# Ranking nanobody variants against thiamine diphosphokinase

How does a binder cover a surface where charged and oily side chains sit side by side? On this bacterial thiamine diphosphokinase, one helix presents arginine and glutamate among leucines, with aromatic rings nearby. Burying nonpolar surface is generally favorable, but stripping water from a charge has a cost.

Target sequence: MSNVDGIKKQYKFLKNALIVCNGNPPPKDLLYQLWEKTTYHVAADGGANILAKNKYMPDAVVGDFDSLTSKTRDKMPNSKFLHIPEQDTNDADKAVRHCLELGFKEIHLLSADGGRQDQFLSGLEILFKYSEYARLISWTQIERMEFINRNWKEKIKPGTILSILPIFGAAEGIVTKGLKYELNNQNLIPGKIPSGVSNLVVSNHVSVNIKKGKLLLLVQHEAL

Starting nanobody (VHH) sequence: EVQLLESGGGEVQPGGSLRLSCAASGFTFSDYSMSWYRQAPGKQREWVSVINSLGIIIYAESVKGRFTISRDNAKNTLYLQMSSLRAEDTAVYYCVRRFLSAPSTNLEEKDYWGQGTLVTVKP

Co-folded model of the target and the binder:
């Protein structure tokens, strides 16, 4: 599919990274596609166990290593193990900072969600906190998530479920195109109507323009 | 005051070598990731290489195997050893300090850029 266009271009100047966290194991096809799309691969502590099980070797393993098995370490002889014992941040935060420090502008996160809701909510804070420095996209089994400001536009298959949520503050002056329930210079305010949940893509191209503030964008994805 | 002063540029024949230096001052050099960028005439700036505070190094594909980034924290100096130089390597080379430090949660507003040093590879 997209592999043909990437090969013909030959220049991969995009600095992008993939972080695999220690949450729910990702669909194998999603892991494969994101691995092939990215040029730097990081495991956040126990995320290395997921990668080892699937026979992937990351460039770096970041964290305090309390969830890392000795078998996993033995399977990663060429990986850099970066011990960061600081206790004020979790391992996903440490992995994102590692990627930002190296200059990555697009960072994908896998398995940042799990059975624990506090870890999911912490993951949203990480996406929000660092969204001004890089494009951070977190992938779950059914949705991808990122914070958007100003202008966002993407080609999306009609019928896709899409939400825009004012999770950490009001977003003002919102104009959408390509959605069943359009906003036309309207605001989304936490706890107020309209909520921005469960919109529907009705055109091949979707755009969201925001005058002020940030929105959490969730896009239903199909298994890649 | 933060300063980054590049040196070592000049003219070189194809296949030749040059070593660029970047003298850093006004900050704790060992705490920061440092990068080289370059800008060829009429083109946008492009990333060349990065070295972080822990010594992790990444190269752009176009220079991998030919360029070596290194740092000397005792001398507050960043280096770029360039070998097997080609005409397309002609550019102004910039020393860049990344906007965050490894041991701190503080985030600077933006990257800090040096003035640049010119490298010319004669045809």

Residues are numbered sequentially along each chain, without an antibody numbering scheme. Every structure and binding outcome here is computed, and none is measured. Each round makes a substitution in the working design, the best variant so far.

## Round 1: F99E

Binder Phe99, in the CDR3 loop, rests against target Leu100 and Tyr133. Which way does F99E shift affinity?

Sharply downward, by prediction, so Phe99 stays. The variant has no reliable pose to inspect, but trading an aromatic ring for a carboxylate probably suits this nonpolar patch poorly.

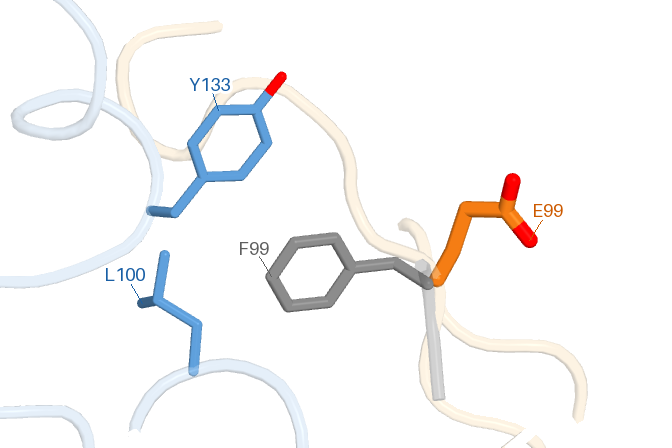
F99E is overlaid on the earlier pose beside target Leu100 and Tyr133, with the old side chain gray, the new one orange and target residues blue. Each close-up shows one of several predicted models, with close polar atoms joined by dashes; the text counts only contacts that most of the models share.

## Round 2: P103V

Binder Pro103, in CDR3, makes no consistent target contact. With P103V, would the complex be more or less stable?

Far more stable, as modelled, and P103V joins the working design. Val103 meets target Ile84. Binder Leu54 and Ala102 also reach target Leu82 and His98, respectively, and binder Ser101 gains a backbone hydrogen bond to target Arg97. Removing proline's constraint may let the loop settle against the helix.

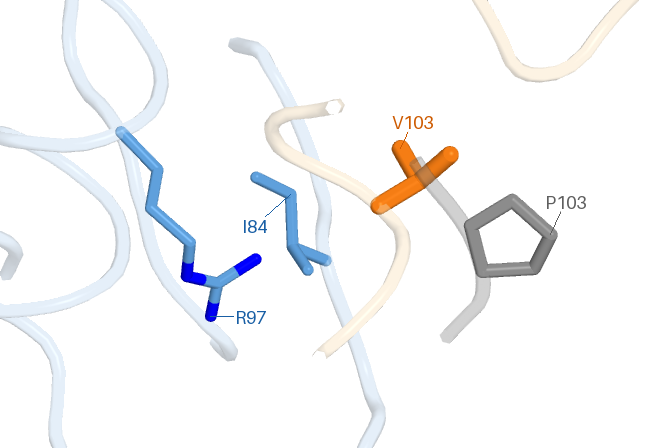
P103V is shown with target Ile84 and Arg97.

## Round 3: S104W

Binder Ser104, in CDR3, hydrogen-bonds through its backbone to target Arg97. Could S104W weaken the interaction?

Yes, weaker binding is predicted, and Ser104 remains. Tryptophan keeps the backbone bond, but the pose shifts: binder Ser33 loses its bond to the target Glu101 backbone, and binder Leu107 leaves target Tyr130. The large ring may force this repositioning.

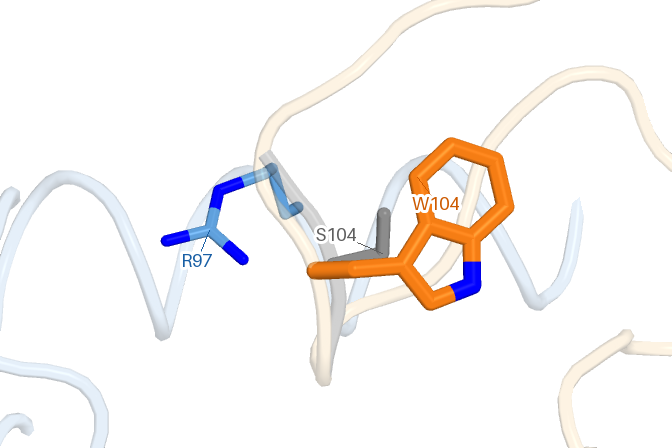
S104W is shown with target Arg97.

## Round 4: L100I

Binder Leu100, in CDR3, lies against the target's Arg97, Leu100 and Glu101. Is L100I an improvement or a regression?

A predicted improvement, and it is carried forward. Ile100 keeps those partners and adds target Tyr130, although binder Leu107 loses that ring and binder Ser33 loses its bond to the target Glu101 backbone. Branching closer to the backbone may fit this surface better.

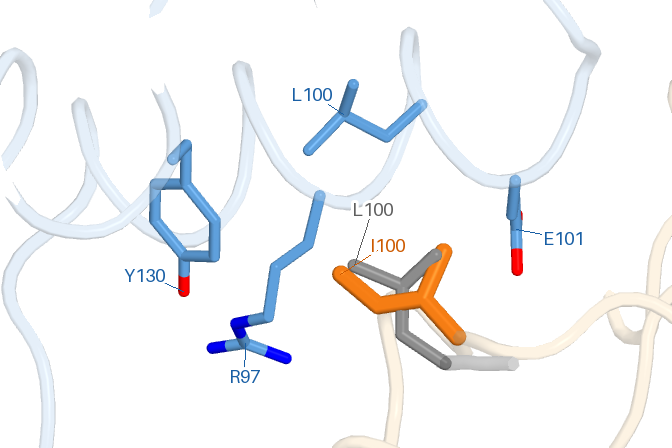
L100I is shown with target Arg97, Leu100, Glu101 and Tyr130.

## Round 5: S33Y

Binder Ser33, in CDR1, touches and hydrogen-bonds to target Glu101. Is it true that S33Y would impair recognition?

True, and severely so in the prediction; the substitution is dropped. Tyr33 contacts target Glu101 and Leu102, while binder Asn52 loses both, including its hydrogen bond to the glutamate. The ring probably crowds out its neighbor.

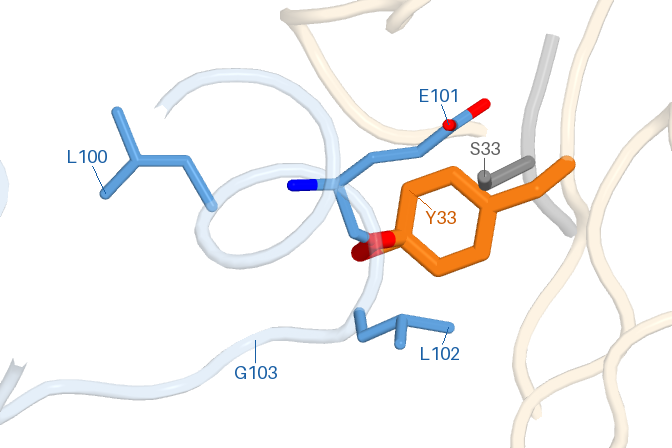
S33Y is shown with target Leu100, Glu101, Leu102 and Gly103.

## Round 6: R98Y

Binder Arg98, in CDR3, hydrogen-bonds to the backbone of target Leu100 and Glu101. In which direction does R98Y move affinity?

Computed affinity falls steeply, so Arg98 stays. Tyrosine replaces those bonds with packing against target Glu101, Leu102 and Gly103. Other contacts form along the helix, but binder framework residue Trp47 loses target Phe13. A rigid ring here may disturb how the nanobody sits.

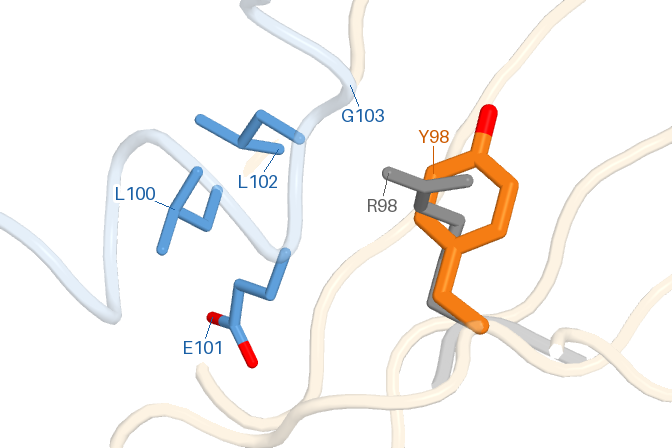
R98Y is shown with target Leu100, Glu101, Leu102 and Gly103.

## Round 7: A102M

Binder Ala102, in CDR3, touches target His98 and makes backbone hydrogen bonds to target Arg97 and Glu101. Would A102M make the complex more or less stable?

Predicted stability is about equal, and Ala102 is retained. Methionine keeps the bonds and spreads across target Val62, Leu82, Ile84, Arg97, His98 and Glu101, while binder Asn52 loses target Leu102. The cost of immobilizing a flexible chain may offset the added packing.

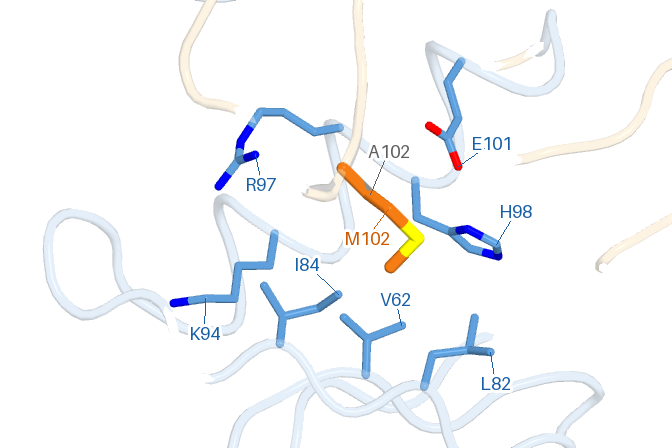
A102M is shown with target Val62, Leu82, Ile84, Lys94, Arg97, His98 and Glu101.

## Round 8: N52F

Binder Asn52, in CDR2, sits against target Glu101 and Leu102 and hydrogen-bonds to the glutamate. Could N52F loosen the interaction?

Yes, modelled binding is much weaker, so Asn52 stays. Phenylalanine touches target Leu82 and Glu101 but offers no hydrogen bond. Binder Val103 picks up target Ile84, yet binder Ile56 and Ile58 lose target Leu102 and Phe104, respectively. Both the missing polar partner and the added bulk may contribute.

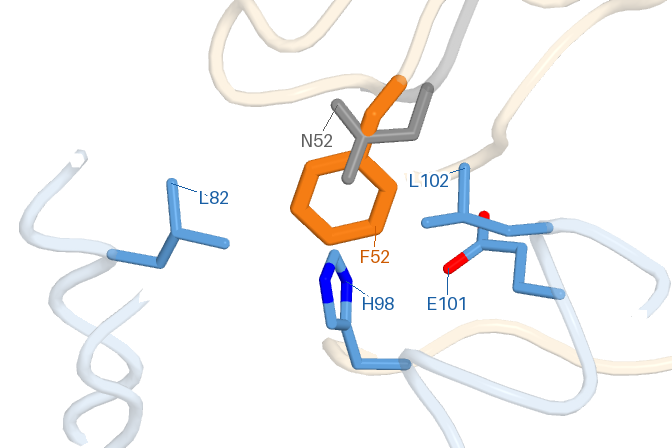
N52F is shown with target Leu82, His98, Glu101 and Leu102.

## Round 9: S33H

Binder Ser33 still contacts and hydrogen-bonds to target Glu101. Does S33H improve on the working design or fall behind it?

It falls far behind in predicted binding and is set aside. No trustworthy pose emerges, so its contacts are unknown. Histidine can form hydrogen bonds, but like tyrosine it may be too large here.

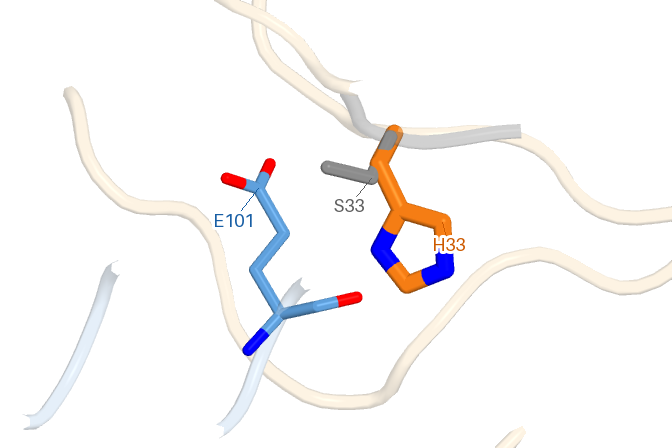
S33H is shown with target Glu101.

## Round 10: R98G

Binder Arg98 bonds to the backbone of target Leu100 and Glu101, and R98G removes its side chain. Is it true that recognition would suffer?

No, predicted recognition holds steady, and the working design keeps Arg98. Glycine makes no lasting contact, but binder Ser53 gains hydrogen bonds to target Glu101, and binder Ser33 switches to that residue's backbone. These changes may compensate. Since arginine appears dispensable, tyrosine's penalty more likely comes from its ring.

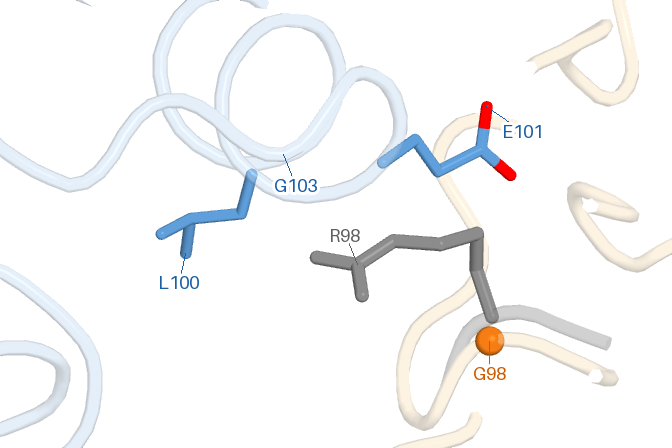
R98G is shown with target Leu100, Glu101 and Gly103.

## Round 11: A102K

Binder Ala102 rests on target His98, with its backbone bonded to target Arg97 and Glu101. Which way does A102K push affinity?

Far downward, as computed, so alanine remains. Lysine only grazes target Arg97 and Glu101, and the backbone bonds disappear. Among other rearrangements, binder Arg98 approaches the like charge of target Lys105. Because the long methionine is tolerated, the likelier problem is positive charge near target Arg97.

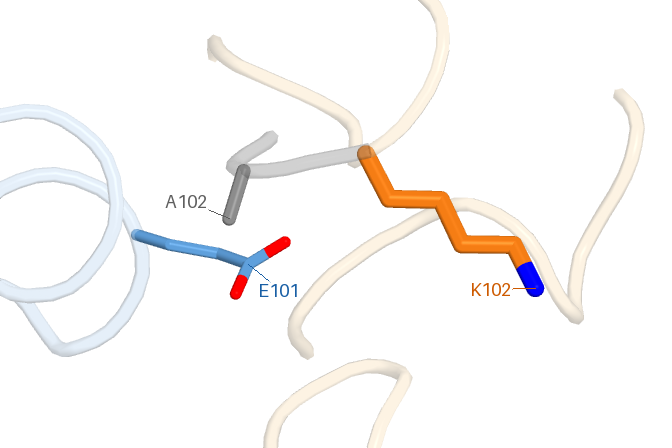
A102K is shown with target Glu101, the earlier binder overlaid on the new pose.

## Round 12: L54I

Binder Leu54, in CDR2, leans on target Leu82. Would the complex gain or lose stability with L54I?

Neither: expected stability is similar, and Leu54 stays. Isoleucine touches the same target residue, suggesting that either hydrophobic shape serves.

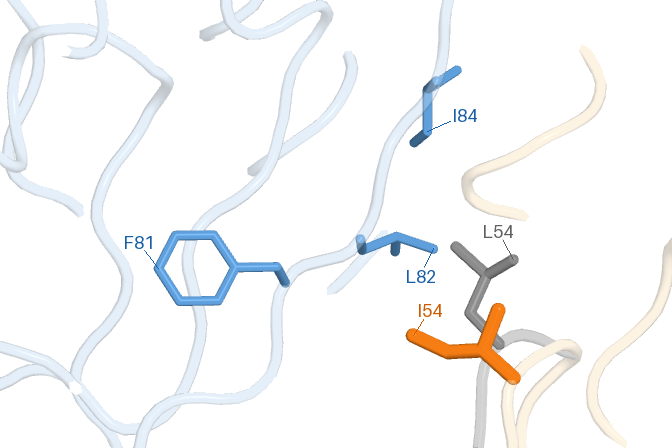
L54I is shown with target Phe81, Leu82 and Ile84.

## Round 13: E109Y

Binder Glu109, in CDR3, only brushes target Tyr133. Could E109Y weaken binding?

Unlikely; predicted binding is much the same, and Glu109 is kept. Tyrosine makes equally marginal contact, while binder Asn52 loses target Leu102. This position is probably too peripheral for the exchange to matter.

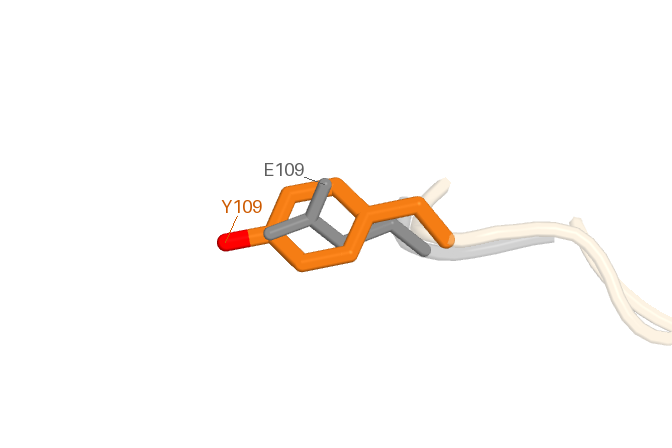
E109Y is shown with no target residue close enough to draw.

## Round 14: L54K

Binder Leu54 makes a nonpolar contact with target Leu82. Is L54K a step forward or back for binding?

A large predicted step back, so leucine remains. Lysine scarcely reaches target Leu82, and binder Ser33, Asn52 and Arg98 lose their existing hydrogen bonds to target Glu101, although Ser33 finds its backbone instead. A charge at this oily contact may unsettle the neighboring polar network.

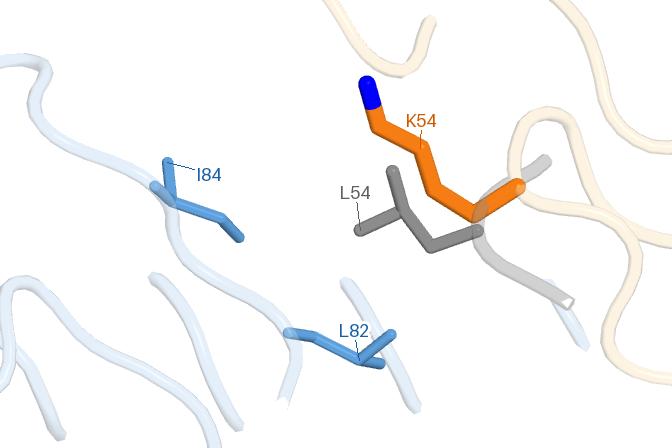
L54K is shown with target Leu82 and Ile84.

## Round 15: S33A

Binder Ser33 touches target Glu101 and hydrogen-bonds to it through the hydroxyl that S33A removes. Is it true that this would impair recognition?

Not true; recognition is predicted to improve, and S33A enters the working design. Alanine still sits against target Glu101, without the bond. Alongside the tyrosine and histidine results, this suggests that small size matters more than hydrogen bonding, though the contacts alone do not explain the gain.

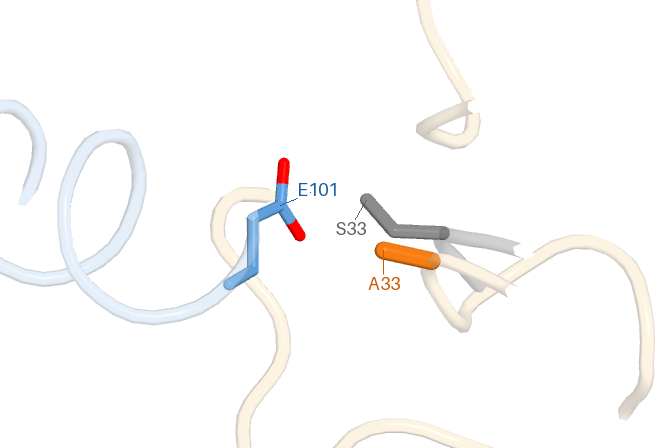
S33A is shown with target Glu101.

## Round 16: S101T

Binder Ser101, in CDR3, makes a backbone hydrogen bond to target Arg97. In which direction does S101T shift affinity?

Neither; computed affinity is about unchanged, and Ser101 stays. Threonine preserves the bond, and its extra methyl group apparently adds little.

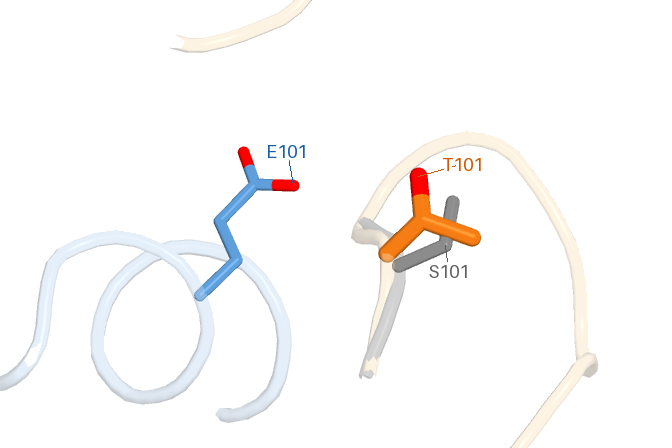
S101T is shown with target Glu101.

## Round 17: S101D

Binder Ser101 still bonds through its backbone to target Arg97. Would S101D leave the complex more or less stable?

Much less stable, by prediction, so serine is retained. The backbone bond is lost, and Asp101 lies near target Glu101. Since neutral threonine is tolerated, repulsion between the carboxylates is the likely cause.

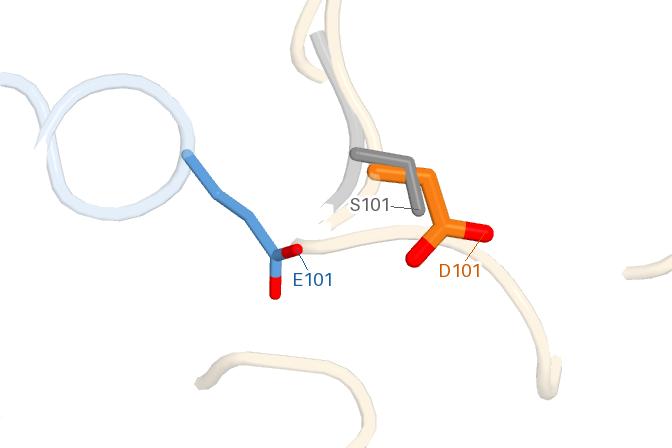
S101D is shown with target Glu101.

## The final design and what the target wants

The best design overall is S33A/L100I/P103V. It ranks far above the start in predicted binding, and its interface is modelled with confidence.

Final sequence: EVQLLESGGGEVQPGGSLRLSCAASGFTFSDYAMSWYRQAPGKQREWVSVINSLGIIIYAESVKGRFTISRDNAKNTLYLQMSSLRAEDTAVYYCVRRFISAVSTNLEEKDYWGQGTLVTVKP

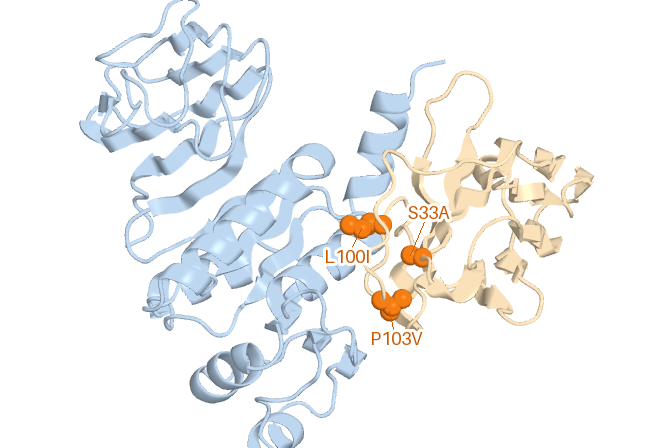
The final complex shows the target in pale blue and the binder in pale orange, with the S33A/L100I/P103V side chains as orange spheres.

The predictions favor hydrogen bonds to the target's charged helix residues, surrounded by hydrophobic packing. The backbones of binder Ser101, Ala102 and Ser104 engage target Arg97, while binder Asn52 and the Ala102 backbone engage target Glu101. The preferred binder side chains are small at 33, compact and polar at 52, small and neutral at 101, and uncharged at 102. Valine is favored over proline at 103, perhaps through loop shape, since its contact with target Ile84 does not persist in the final model.

Around this center, binder Phe99 and Ile100 supply aromatic and branched surfaces for target Tyr133 and Tyr130. Leucine or isoleucine at binder position 54 covers target Leu82. Binder Trp47, Val50, Ile56, Ile58 and Leu107 add packing, though no round varies them, and binder positions 98 and 109 tolerate glycine and tyrosine, respectively.

The predictions disfavor the rings tried at binder positions 33, 52, 98 and 104, negative charge at 99 and 101, and positive charge at 54 and 102.